# Reading a minibinder's interface with alpha-L-fucosidase

The target is an Actinomycetes alpha-L-fucosidase, possibly just one domain of it: MSGPTEVSVDIDPAAHARFDHARLGMFIQWGPYAVAARHEQVMLRATMAPEHYERYGDYFDADLFDANADALADAAWNAGMRYAVLTAKHHDGYCLWPSALTDWSVSRTLGGRDLVREFVNAFRARGLRIGLYYSLLDWHHPDFTIDGVHPQRGSDVDALNIGRDIARYRAYLHGQVEELPTG

The starting design is a 68-residue minibinder: MPRRRFRLRLFLPDYGAYFELEIEIDDDSSEAFLIFWLDDDYLEIELYVRRGNEVRRYRNARIKRKRR

Predicted structure:
């Protein structure tokens, strides 16, 4: 009866209810938007071009935002939390691991420090369930289509979309998901 | 605006298999993301999409790890 390799892929409607039943968890959103103490969607809401937003990434460093995964895991456990989710990549496209596919990452001012790996290690060590948030939207990527929910939606969208190729973005997205510690 | 449709096809070497997810993002999808739950015996993948402030979709796939 054994297939040595079987993948069961099923859409489970109860996943939402199970998440709610866990009662308490920590969502960790580290990213360039935190430099200005702004909402994680500040790039969208202030209609920032990627070039403008990149300056937040230049100041996103350990002196301002000391990412201490062990301390956060201890705080989460002591508060009765039983899971945590880290935004490995939010819609602004900034990556909390040193992706081989982009320089828009921890490589800018964090020395390529792999915050995703640090988070996973720290939270696992305390028995917390661990999730990695990965955005399908990417407002920074040059091949992601500018549409009505993009920060540059009020600009000359037709001109800005010239040369953008969603198939290249799809390949990029596929490659990044393979880099994550999902194995 | 044209709808954007992706097929996300991951090769999962620890499972010897492909995971496929087709997703449609359109111009009222203000949030779209995956959560990869890194459980001991599983990789669980959830899909979240917000369309305006009305409809949300959840998808869940659980893929049993074949390797230690």
């Amino acid at each position: 009866m054994s297939g040595p390799t079987e993948v069961s892929v099923d859409i489970d409607p109860a996943a939402h209810a199970r998440f709610d039943h866990a009662r308490l968890g920590m969502f960790i959103q580290w990213g360039p938007y935190a430099v200005a103490a702004r909402h994680e969607q500040v790039m969208l809401r202030a209609t920032m071009a990627p070039e403008h937003y990149e300056r937040y990434g230049d100041y996103f460093d350990a002196d301002l935002f000391d990412a201490n995964a062990d301390a956060l895991a201890d705080a989460a456990w002591n508060a009765g939390m039983r899971y945590a989710v880290l935004t490995a990549k939010h819609h602004d496209g900034y990556c909390l691991w040193p992706s081989a596919l982009t320089d828009w990452s921890v490589s800018r001012t964090l020395g390529g420090r792999d915050l995703v790996r640090e988070f996973v290690n720290a939270f696992r060590a305390r028995g917390l369930r661990i999730g990695l948030y990965y955005s399908l939207l990417d407002w920074h990527h040059p091949d992601f289509t500018i549409d009505g929910v993009h920060p540059q939606r009020g600009s000359d969208v037709d001109a800005l979309n010239i040369g953008r190729d969603i198939a290249r973005y799809r390949a990029y997205l596929h490659g990044q998901v393979e880099e994550l510690p999902t194995g | 605006m044209p709808r954007r449709r992706f097929r996300l096809r991951l090769f999962l070497p620890d499972y010897g298999a492909y995971f496929e997810l087709e997703i449609e993002i359109d111009d009222d999808s203000s949030e779209a993301f995956l959560i990869f739950w890194l459980d001991d015996d599983y990789l669980e993948i959830e899909l979240y999409v917000r369309r305006g402030n009305e409809v949300r979709r959840y998808r869940n796939a659980r893929i049993k790890r074949k390797r230690r």

The site combines a target strand running from Arg129 to Ser135, a helix bearing Arg170, His174 and Val177, and neighbouring loops. The binder's third strand pairs with that target strand through backbone hydrogen bonds, while its first strand lies along the helix.

Every structure here, and every gain or loss of binding, is a computational estimate rather than a measurement. All mutations are in the binder. Each variant is compared with the reference, the best design so far, and its mutations are kept only if it does better. Because they arrive in groups, explanations are inferences.

## Variant 1

Should p.Pro2Arg, p.Arg7Pro, p.Ile23Val and p.Ile25Leu together be considered a gain-of-binding variant? Yes, it is predicted to gain binding, and it becomes the reference.

In the binder's second strand, the smaller Val23 still meets the target's Leu136, while Leu25 gives up the target's Leu137. Pro7 only grazes the helix, and Arg2 finds no lasting partner. As the binder resettles, its Leu8 reaches target Leu136 and its Leu38 lies against target Ile130. This extra hydrophobic contact may explain the gain, but no single mutation can claim it.

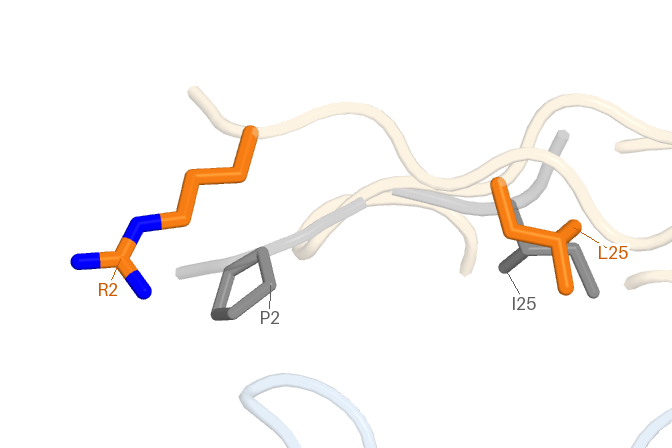
Close-up of p.Pro2Arg and p.Ile25Leu, with the old binder laid onto the new pose, old side chains gray and new ones orange; target residues, blue in these close-ups, are too distant to appear. These views use one predicted model apiece and draw its polar contacts as dashes; a bond that most other predictions lack is treated as absent in the text.

## Variant 2

Can you tell me whether predicted binding gets worse or better with p.Asp27Thr, p.Leu47Ile and p.Asn60Tyr? Worse, most likely.

Thr27 skims the target's Asp147–Val149 loop much as aspartate did, Ile47 loses a faint touch on target Leu136, and position 60 stays out of contact. The cost may be indirect: the binder moves, and its Leu8 leaves the target's Leu136 and Leu173.

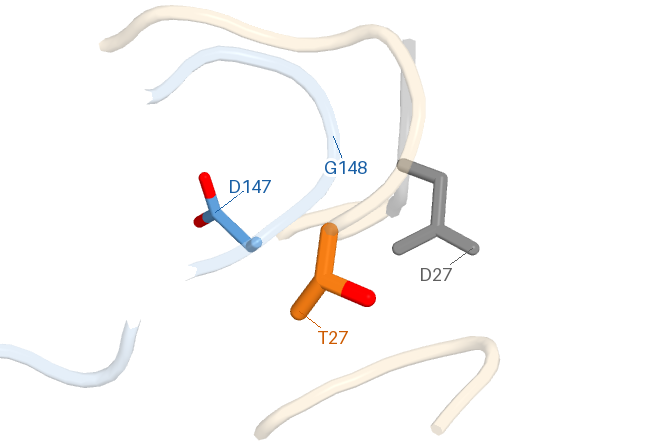
Position 27 in p.Asp27Thr, with target Asp147 and Gly148.

## Variant 3

True or false: p.Glu20Ala, p.Leu21Val, p.Glu24Asp and p.Glu44Gln make the binder weaker. True, it is predicted to become weaker.

Glu44, in the binder's fourth strand, forms a salt bridge with the target's Arg129. Glutamine keeps a hydrogen bond but lacks the charge, which plausibly weakens the pairing. The other three positions, marginal at most before, make no contact now. Binder Leu8 again loses target Leu173.

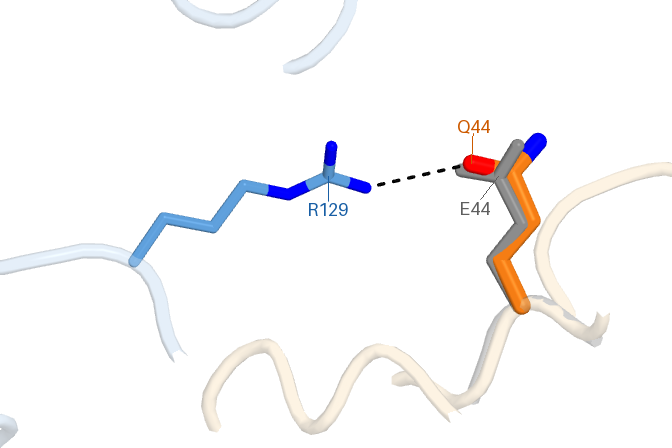
The p.Glu44Gln mutation beside target Arg129.

## Variant 4

Can you tell me whether p.Tyr18Met, p.Glu24Val, p.Ala32Leu and p.Glu44Asp improve or worsen binding? They worsen it, by prediction.

Asp44 preserves the salt bridge to target Arg129, so charge there is no guarantee. In the pairing strand, Ala32 nestles against the target's Leu136 and Leu137. Leucine keeps the backbone bond and contact with Leu136 but loses Leu137, perhaps because its bulk fits poorly. Positions 18 and 24 stay off the interface.

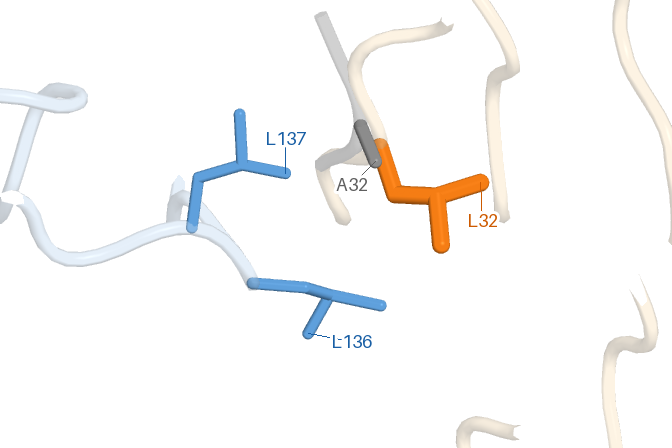
The p.Ala32Leu mutation with target Leu136 and Leu137.

## Variant 5

How does predicted affinity change with p.Arg9Leu, p.Glu22Leu and p.Arg57Ser? It falls sharply.

Binder residue 9 holds the target's His174 through its backbone, and leucine does so too. Position 22 has no partner either way, and Ser57 loses only a glancing contact with target Phe19. Elsewhere, binder Leu8 lets go of target Leu136 and Leu173, but the mutated residues' own contacts do not explain so large a drop.

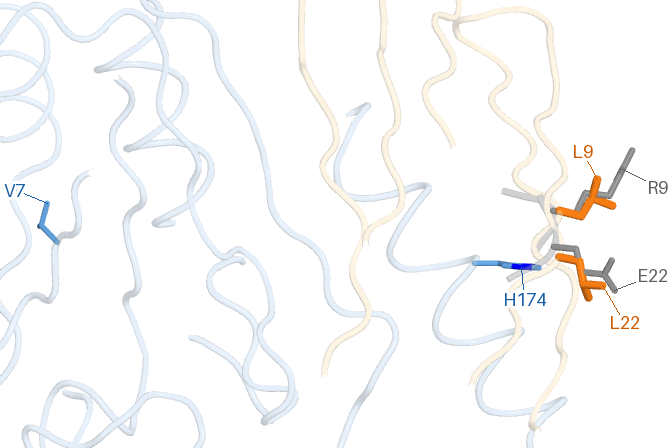
Close-up of p.Arg9Leu and p.Glu22Leu, with target Val7 and His174.

## Variant 6

Do p.Asp14Glu, p.Phe19Arg and p.Leu38Ile make a gain-of-binding variant? No, it loses binding in the model.

Leu38, at the end of the pairing strand, sits among the target's Val120, Ile130, Leu132 and Thr182. Isoleucine keeps the backbone bond to Ile130, but its side chain retains only Leu132 and picks up Arg124; branching nearer the backbone may suit this hollow less well. The longer Glu14 loses aspartate's hydrogen bond to target Gly183. Binder position 19 remains out of contact.

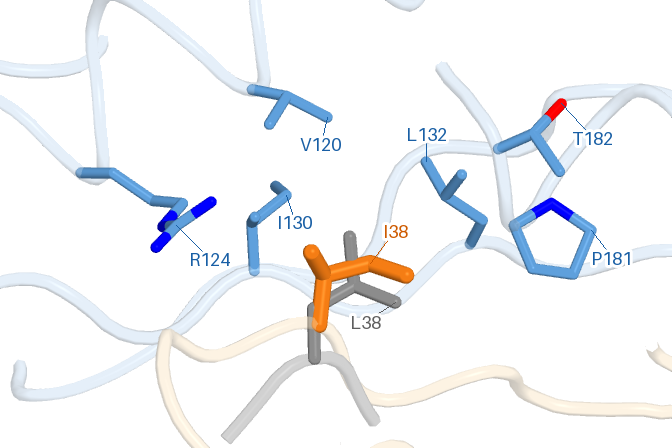
The p.Leu38Ile mutation among target Val120, Arg124, Ile130, Leu132 and Thr182.

## Variant 7

Is binding expected to get worse or better with p.Phe6Leu, p.Arg9Ser and p.Val49Ile? Better, most likely, and this variant becomes the reference.

Phe6 spreads across the target's Ile166, Tyr169, Arg170 and Leu173, whereas leucine keeps only Arg170. Ser9 retains the backbone bond to target His174, and Ile49 does not reach the target. Binder Leu8 even loses target Leu136. Smaller side chains might let the first strand settle more comfortably along the helix, though the contacts alone do not account for the gain.

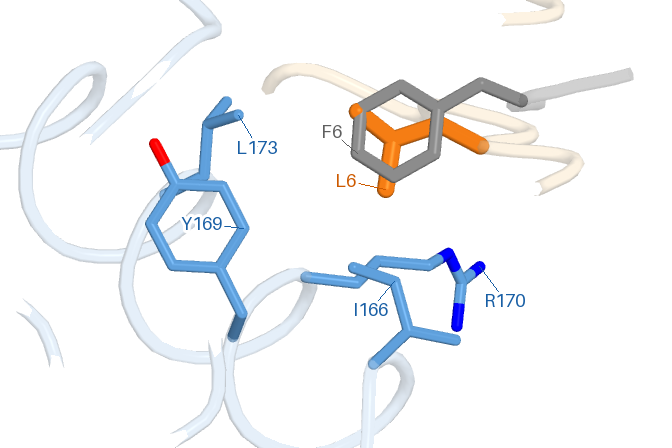
The p.Phe6Leu mutation against target Ile166, Tyr169, Arg170 and Leu173.

## Variant 8

True or false: p.Leu6Arg, p.Asp14Lys, p.Asp28Leu and p.Asn60Ala weaken binding. True, it is predicted to become much weaker.

Arg6 hardly reaches the target's Arg170, as we might expect of two positive charges. Lys14 rests on target Thr182 and forfeits the bond to Gly183. Leu28 remains peripheral, and Ala60 has no partner. The binder also moves, breaking the salt bridge between its Arg4 and target Asp147.

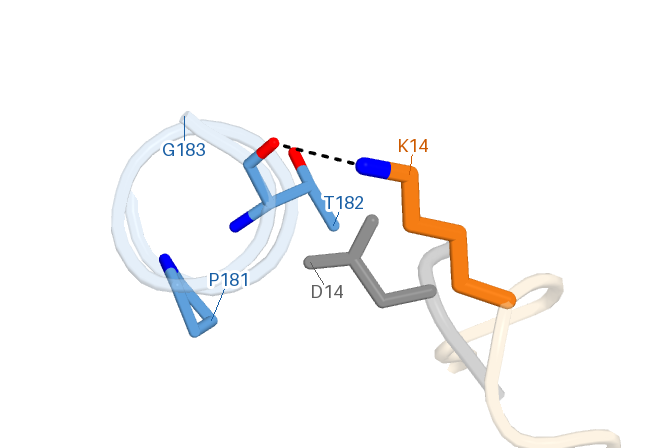
The p.Asp14Lys mutation near target Pro181, Thr182 and Gly183.

## Variant 9

Do p.Asp27Glu, p.Asp28Gly, p.Val55Leu and p.Ile63Leu improve or worsen modelled binding? They worsen it considerably.

In the current reference, binder Asp27 hydrogen-bonds to the backbone of target Gly148, despite the like charge of nearby Asp147. Glutamate touches both but loses the bond, perhaps through its extra length. Gly28 drops a faint contact with target Val149, and positions 55 and 63 touch nothing on the target. Farther away, binder Phe11 and Pro13 leave target Glu178.

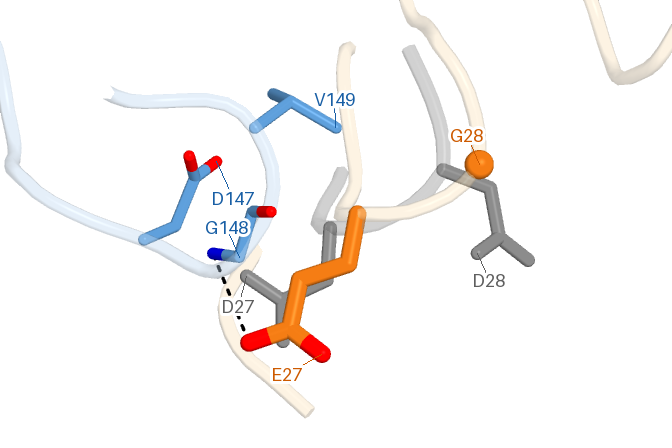
Close-up of p.Asp27Glu and p.Asp28Gly, with target Asp147, Gly148 and Val149.

## Variant 10

What happens to predicted affinity with p.Arg2Val, p.Asp27Glu and p.Glu31Asp? It falls steeply.

Asp31 adds a hydrogen bond to the target's His91, where glutamate simply rested. However, Glu27 now misses target Gly148 altogether, and Val2 loses arginine's loose association with an acidic patch that includes target Asp147 and Asp158. The new bond seems too little to offset these losses and renewed slippage at target Glu178 and Gly183.

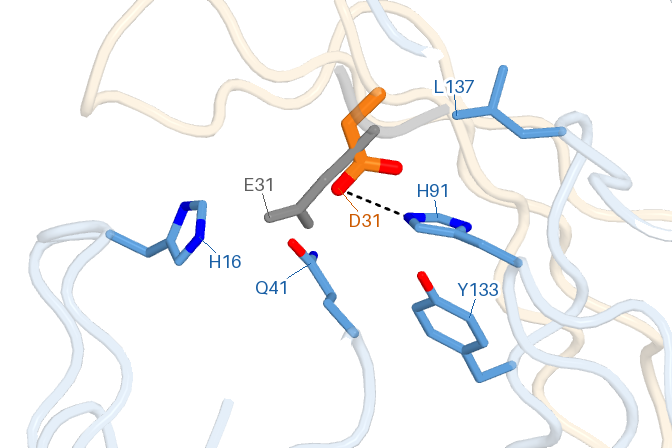
The p.Glu31Asp mutation with target Gln41, His91, Tyr133 and Leu137.

## Variant 11

Should we count p.Arg4Gln, p.Ser9Arg, p.Phe11Tyr and p.Asn60Ile as a gain-of-binding variant? No, it is predicted to lose a great deal of binding.

Gln4 hydrogen-bonds to target Thr145 but cannot replace arginine's salt bridge to Asp147, a likely cost. Tyr11, with its added hydroxyl, only brushes target Glu178, where phenylalanine lay against it. Arg9 keeps the backbone bond and adds contact with target His174, while Ile60 stays off the interface.

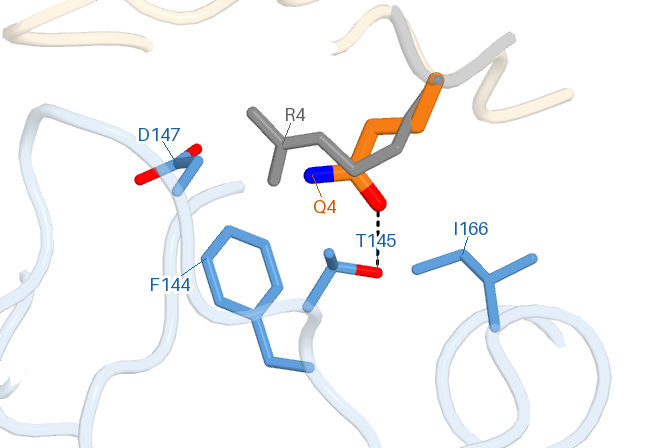
The p.Arg4Gln mutation near target Phe144, Thr145 and Asp147.

## Variant 12

Can you tell me whether p.Ala32Gln, p.Leu38Pro and p.Arg68Asn make predicted binding worse or better? Much worse, most likely.

Proline has no backbone NH to donate. Pro38 loses the strand bond to target Ile130 and leucine's hydrophobic contacts, leaving a backbone bond to target Arg124. Gln32, like leucine earlier, loses target Leu137. The binder's last residue makes no contact in either form.

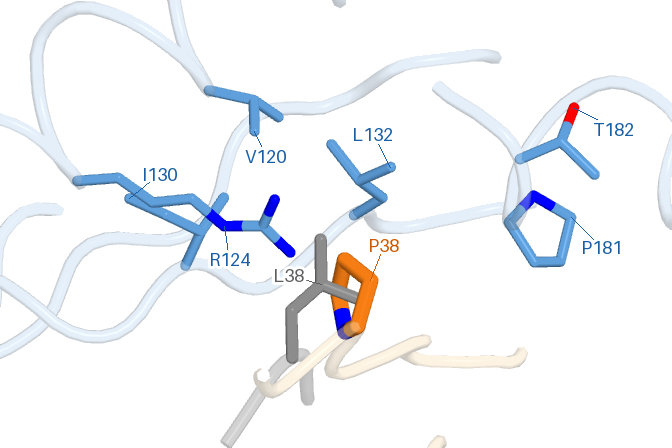
The p.Leu38Pro mutation among target Val120, Arg124, Ile130 and Thr182.

## Variant 13

True or false: p.Leu12Lys, p.Leu25Phe and p.Arg65Phe make this a weaker binder. True, it is computed to be far weaker.

Phe65 removes a positive charge near the target's Arg124, but also arginine's hydrogen bond to the target's Gly183 backbone. Lys12 loses a light touch on target Val177 and Thr182, and Phe25 one on Leu137. Binder Asp14 releases Gly183 too, so a loosened hold on the target's tail may contribute.

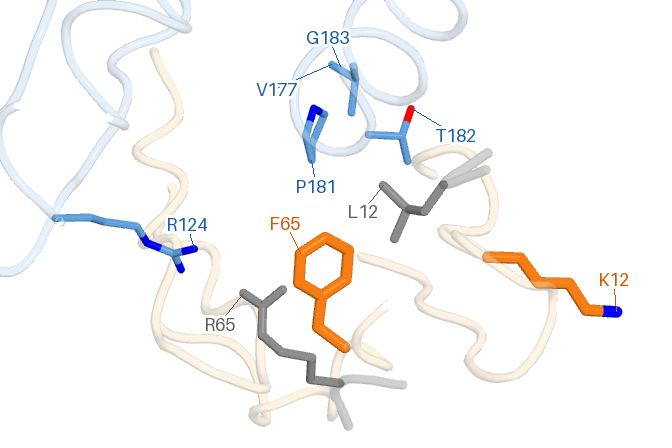
Close-up of p.Arg65Phe and p.Leu12Lys, with target Arg124, Val177 and Pro181 to Gly183.

## Variant 14

Would p.Tyr15Phe, p.Asp39Pro, p.Ala61His and p.Arg68Glu improve or worsen binding? They are expected to worsen it greatly.

Phe15 still lies against target Thr182 and adds Pro181, but lacks the hydroxyl that bonded to Thr182's backbone. Pro39 abandons the salt bridge to target Arg129. A new bridge from binder Asp40 to target Arg124 apparently cannot compensate. Positions 61 and 68 remain without partners.

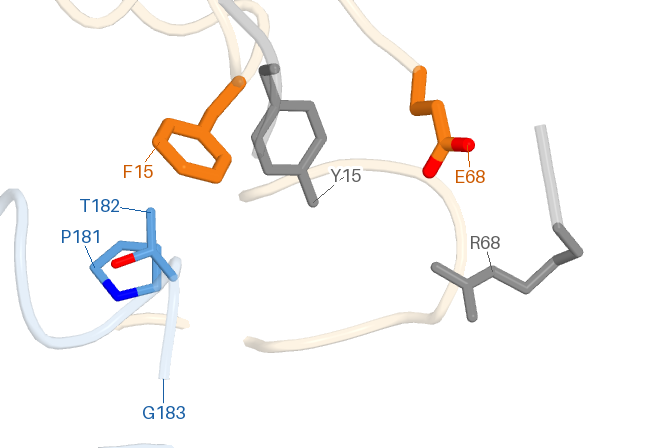
Close-up of p.Tyr15Phe and p.Arg68Glu, with target Pro181, Thr182 and Gly183.

## Variant 15

How would you describe the change in predicted affinity from p.Phe11Tyr, p.Ala32Pro, p.Leu38Tyr and p.Glu54Met? It falls a long way.

Tyr38 keeps its strand bond but trades side-chain contact with the target's Val120, Ile130 and Thr182 for Leu132 and Pro181, suggesting that the ring cannot sit where leucine did. Tyr11 again loosens from target Glu178. The compact Pro32 preserves alanine's contacts, and Met54 makes none.

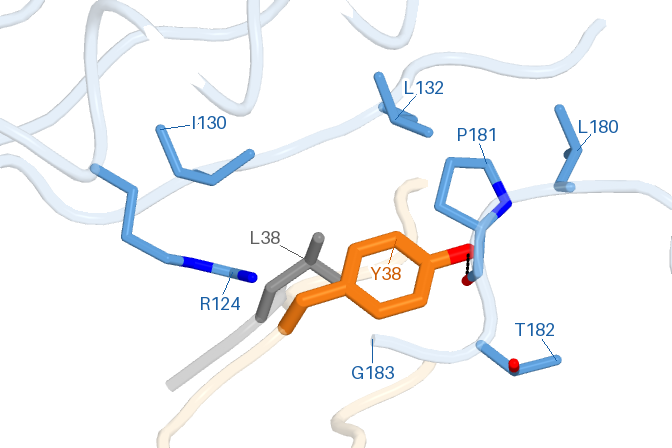
The p.Leu38Tyr mutation with target Ile130, Leu132, Pro181 and Thr182.

## Variant 16

Do p.Leu8Ile, p.Pro13Lys and p.Glu31Tyr amount to a gain-of-binding variant? No, the predicted loss is large.

Tyr31 keeps target His91, adds Leu137 and hydrogen-bonds to Gln41. But Ile8 exchanges the target's Arg170 and His174 for Leu136, retaining Leu173, and Lys13 loses proline's contact with target Glu178 despite its complementary charge. Binder Phe11, Asp14 and Tyr15 also lose interactions, so the hold along the helix and tail probably suffers.

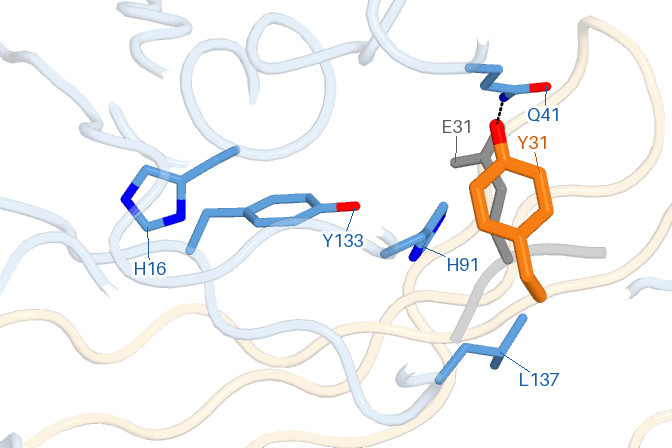
The p.Glu31Tyr mutation with target Gln41, His91 and Leu137.

## What the target wants

The best design is variant 7, which also carries the mutations of variant 1. It is predicted to bind far better than the start, with a confidently modelled interface.

Its sequence is: MRRRRLPLSLFLPDYGAYFELEVELDDDSSEAFLIFWLDDDYLEIELYIRRGNEVRRYRNARIKRKRR

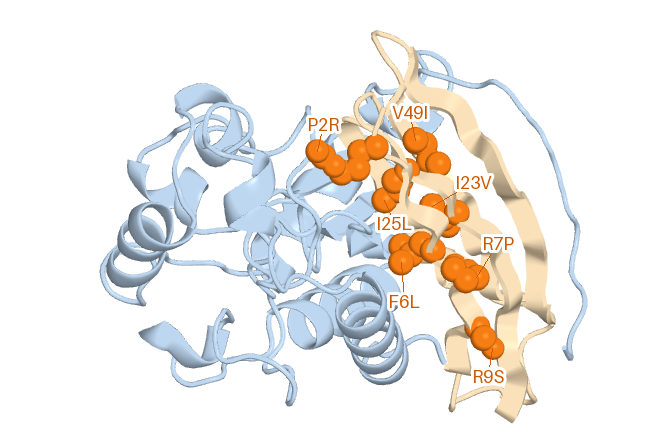
The whole final complex, with the target pale blue, the binder pale orange and side chains that differ from the start as orange spheres.

The predictions favor an intact pairing strand, with binder residues 32, 34, 36 and 38 bonded to the backbone of target Leu136, Tyr134, Leu132 and Ile130. They favor a small side chain at 32 and leucine at 38, where isoleucine, proline and tyrosine all appear in losing variants. The binder's aromatic Phe33, Phe36 and Trp37 supply broad contact, though no variant tests them.

Along the target's helix, the preferred binder has leucines at 6, 8 and 10, serine at 9, and Phe11 and Pro13 against target Glu178. Around the edges, it pairs Arg4 with target Asp147, and Asp39 and Glu44 with target Arg129. Binder Asp27 bonds to target Gly148, while Asp14, Tyr15 and Arg65 hold target Thr182 and Gly183. That tail ends the sequence shown and could differ in a longer protein.

The predictions discourage removing those salt bridges, lengthening the aspartates at 14 and 27, or placing a positive charge against target Arg170. With no mutation tested alone, these remain tendencies, and they favor keeping the whole interface seated over adding any one contact.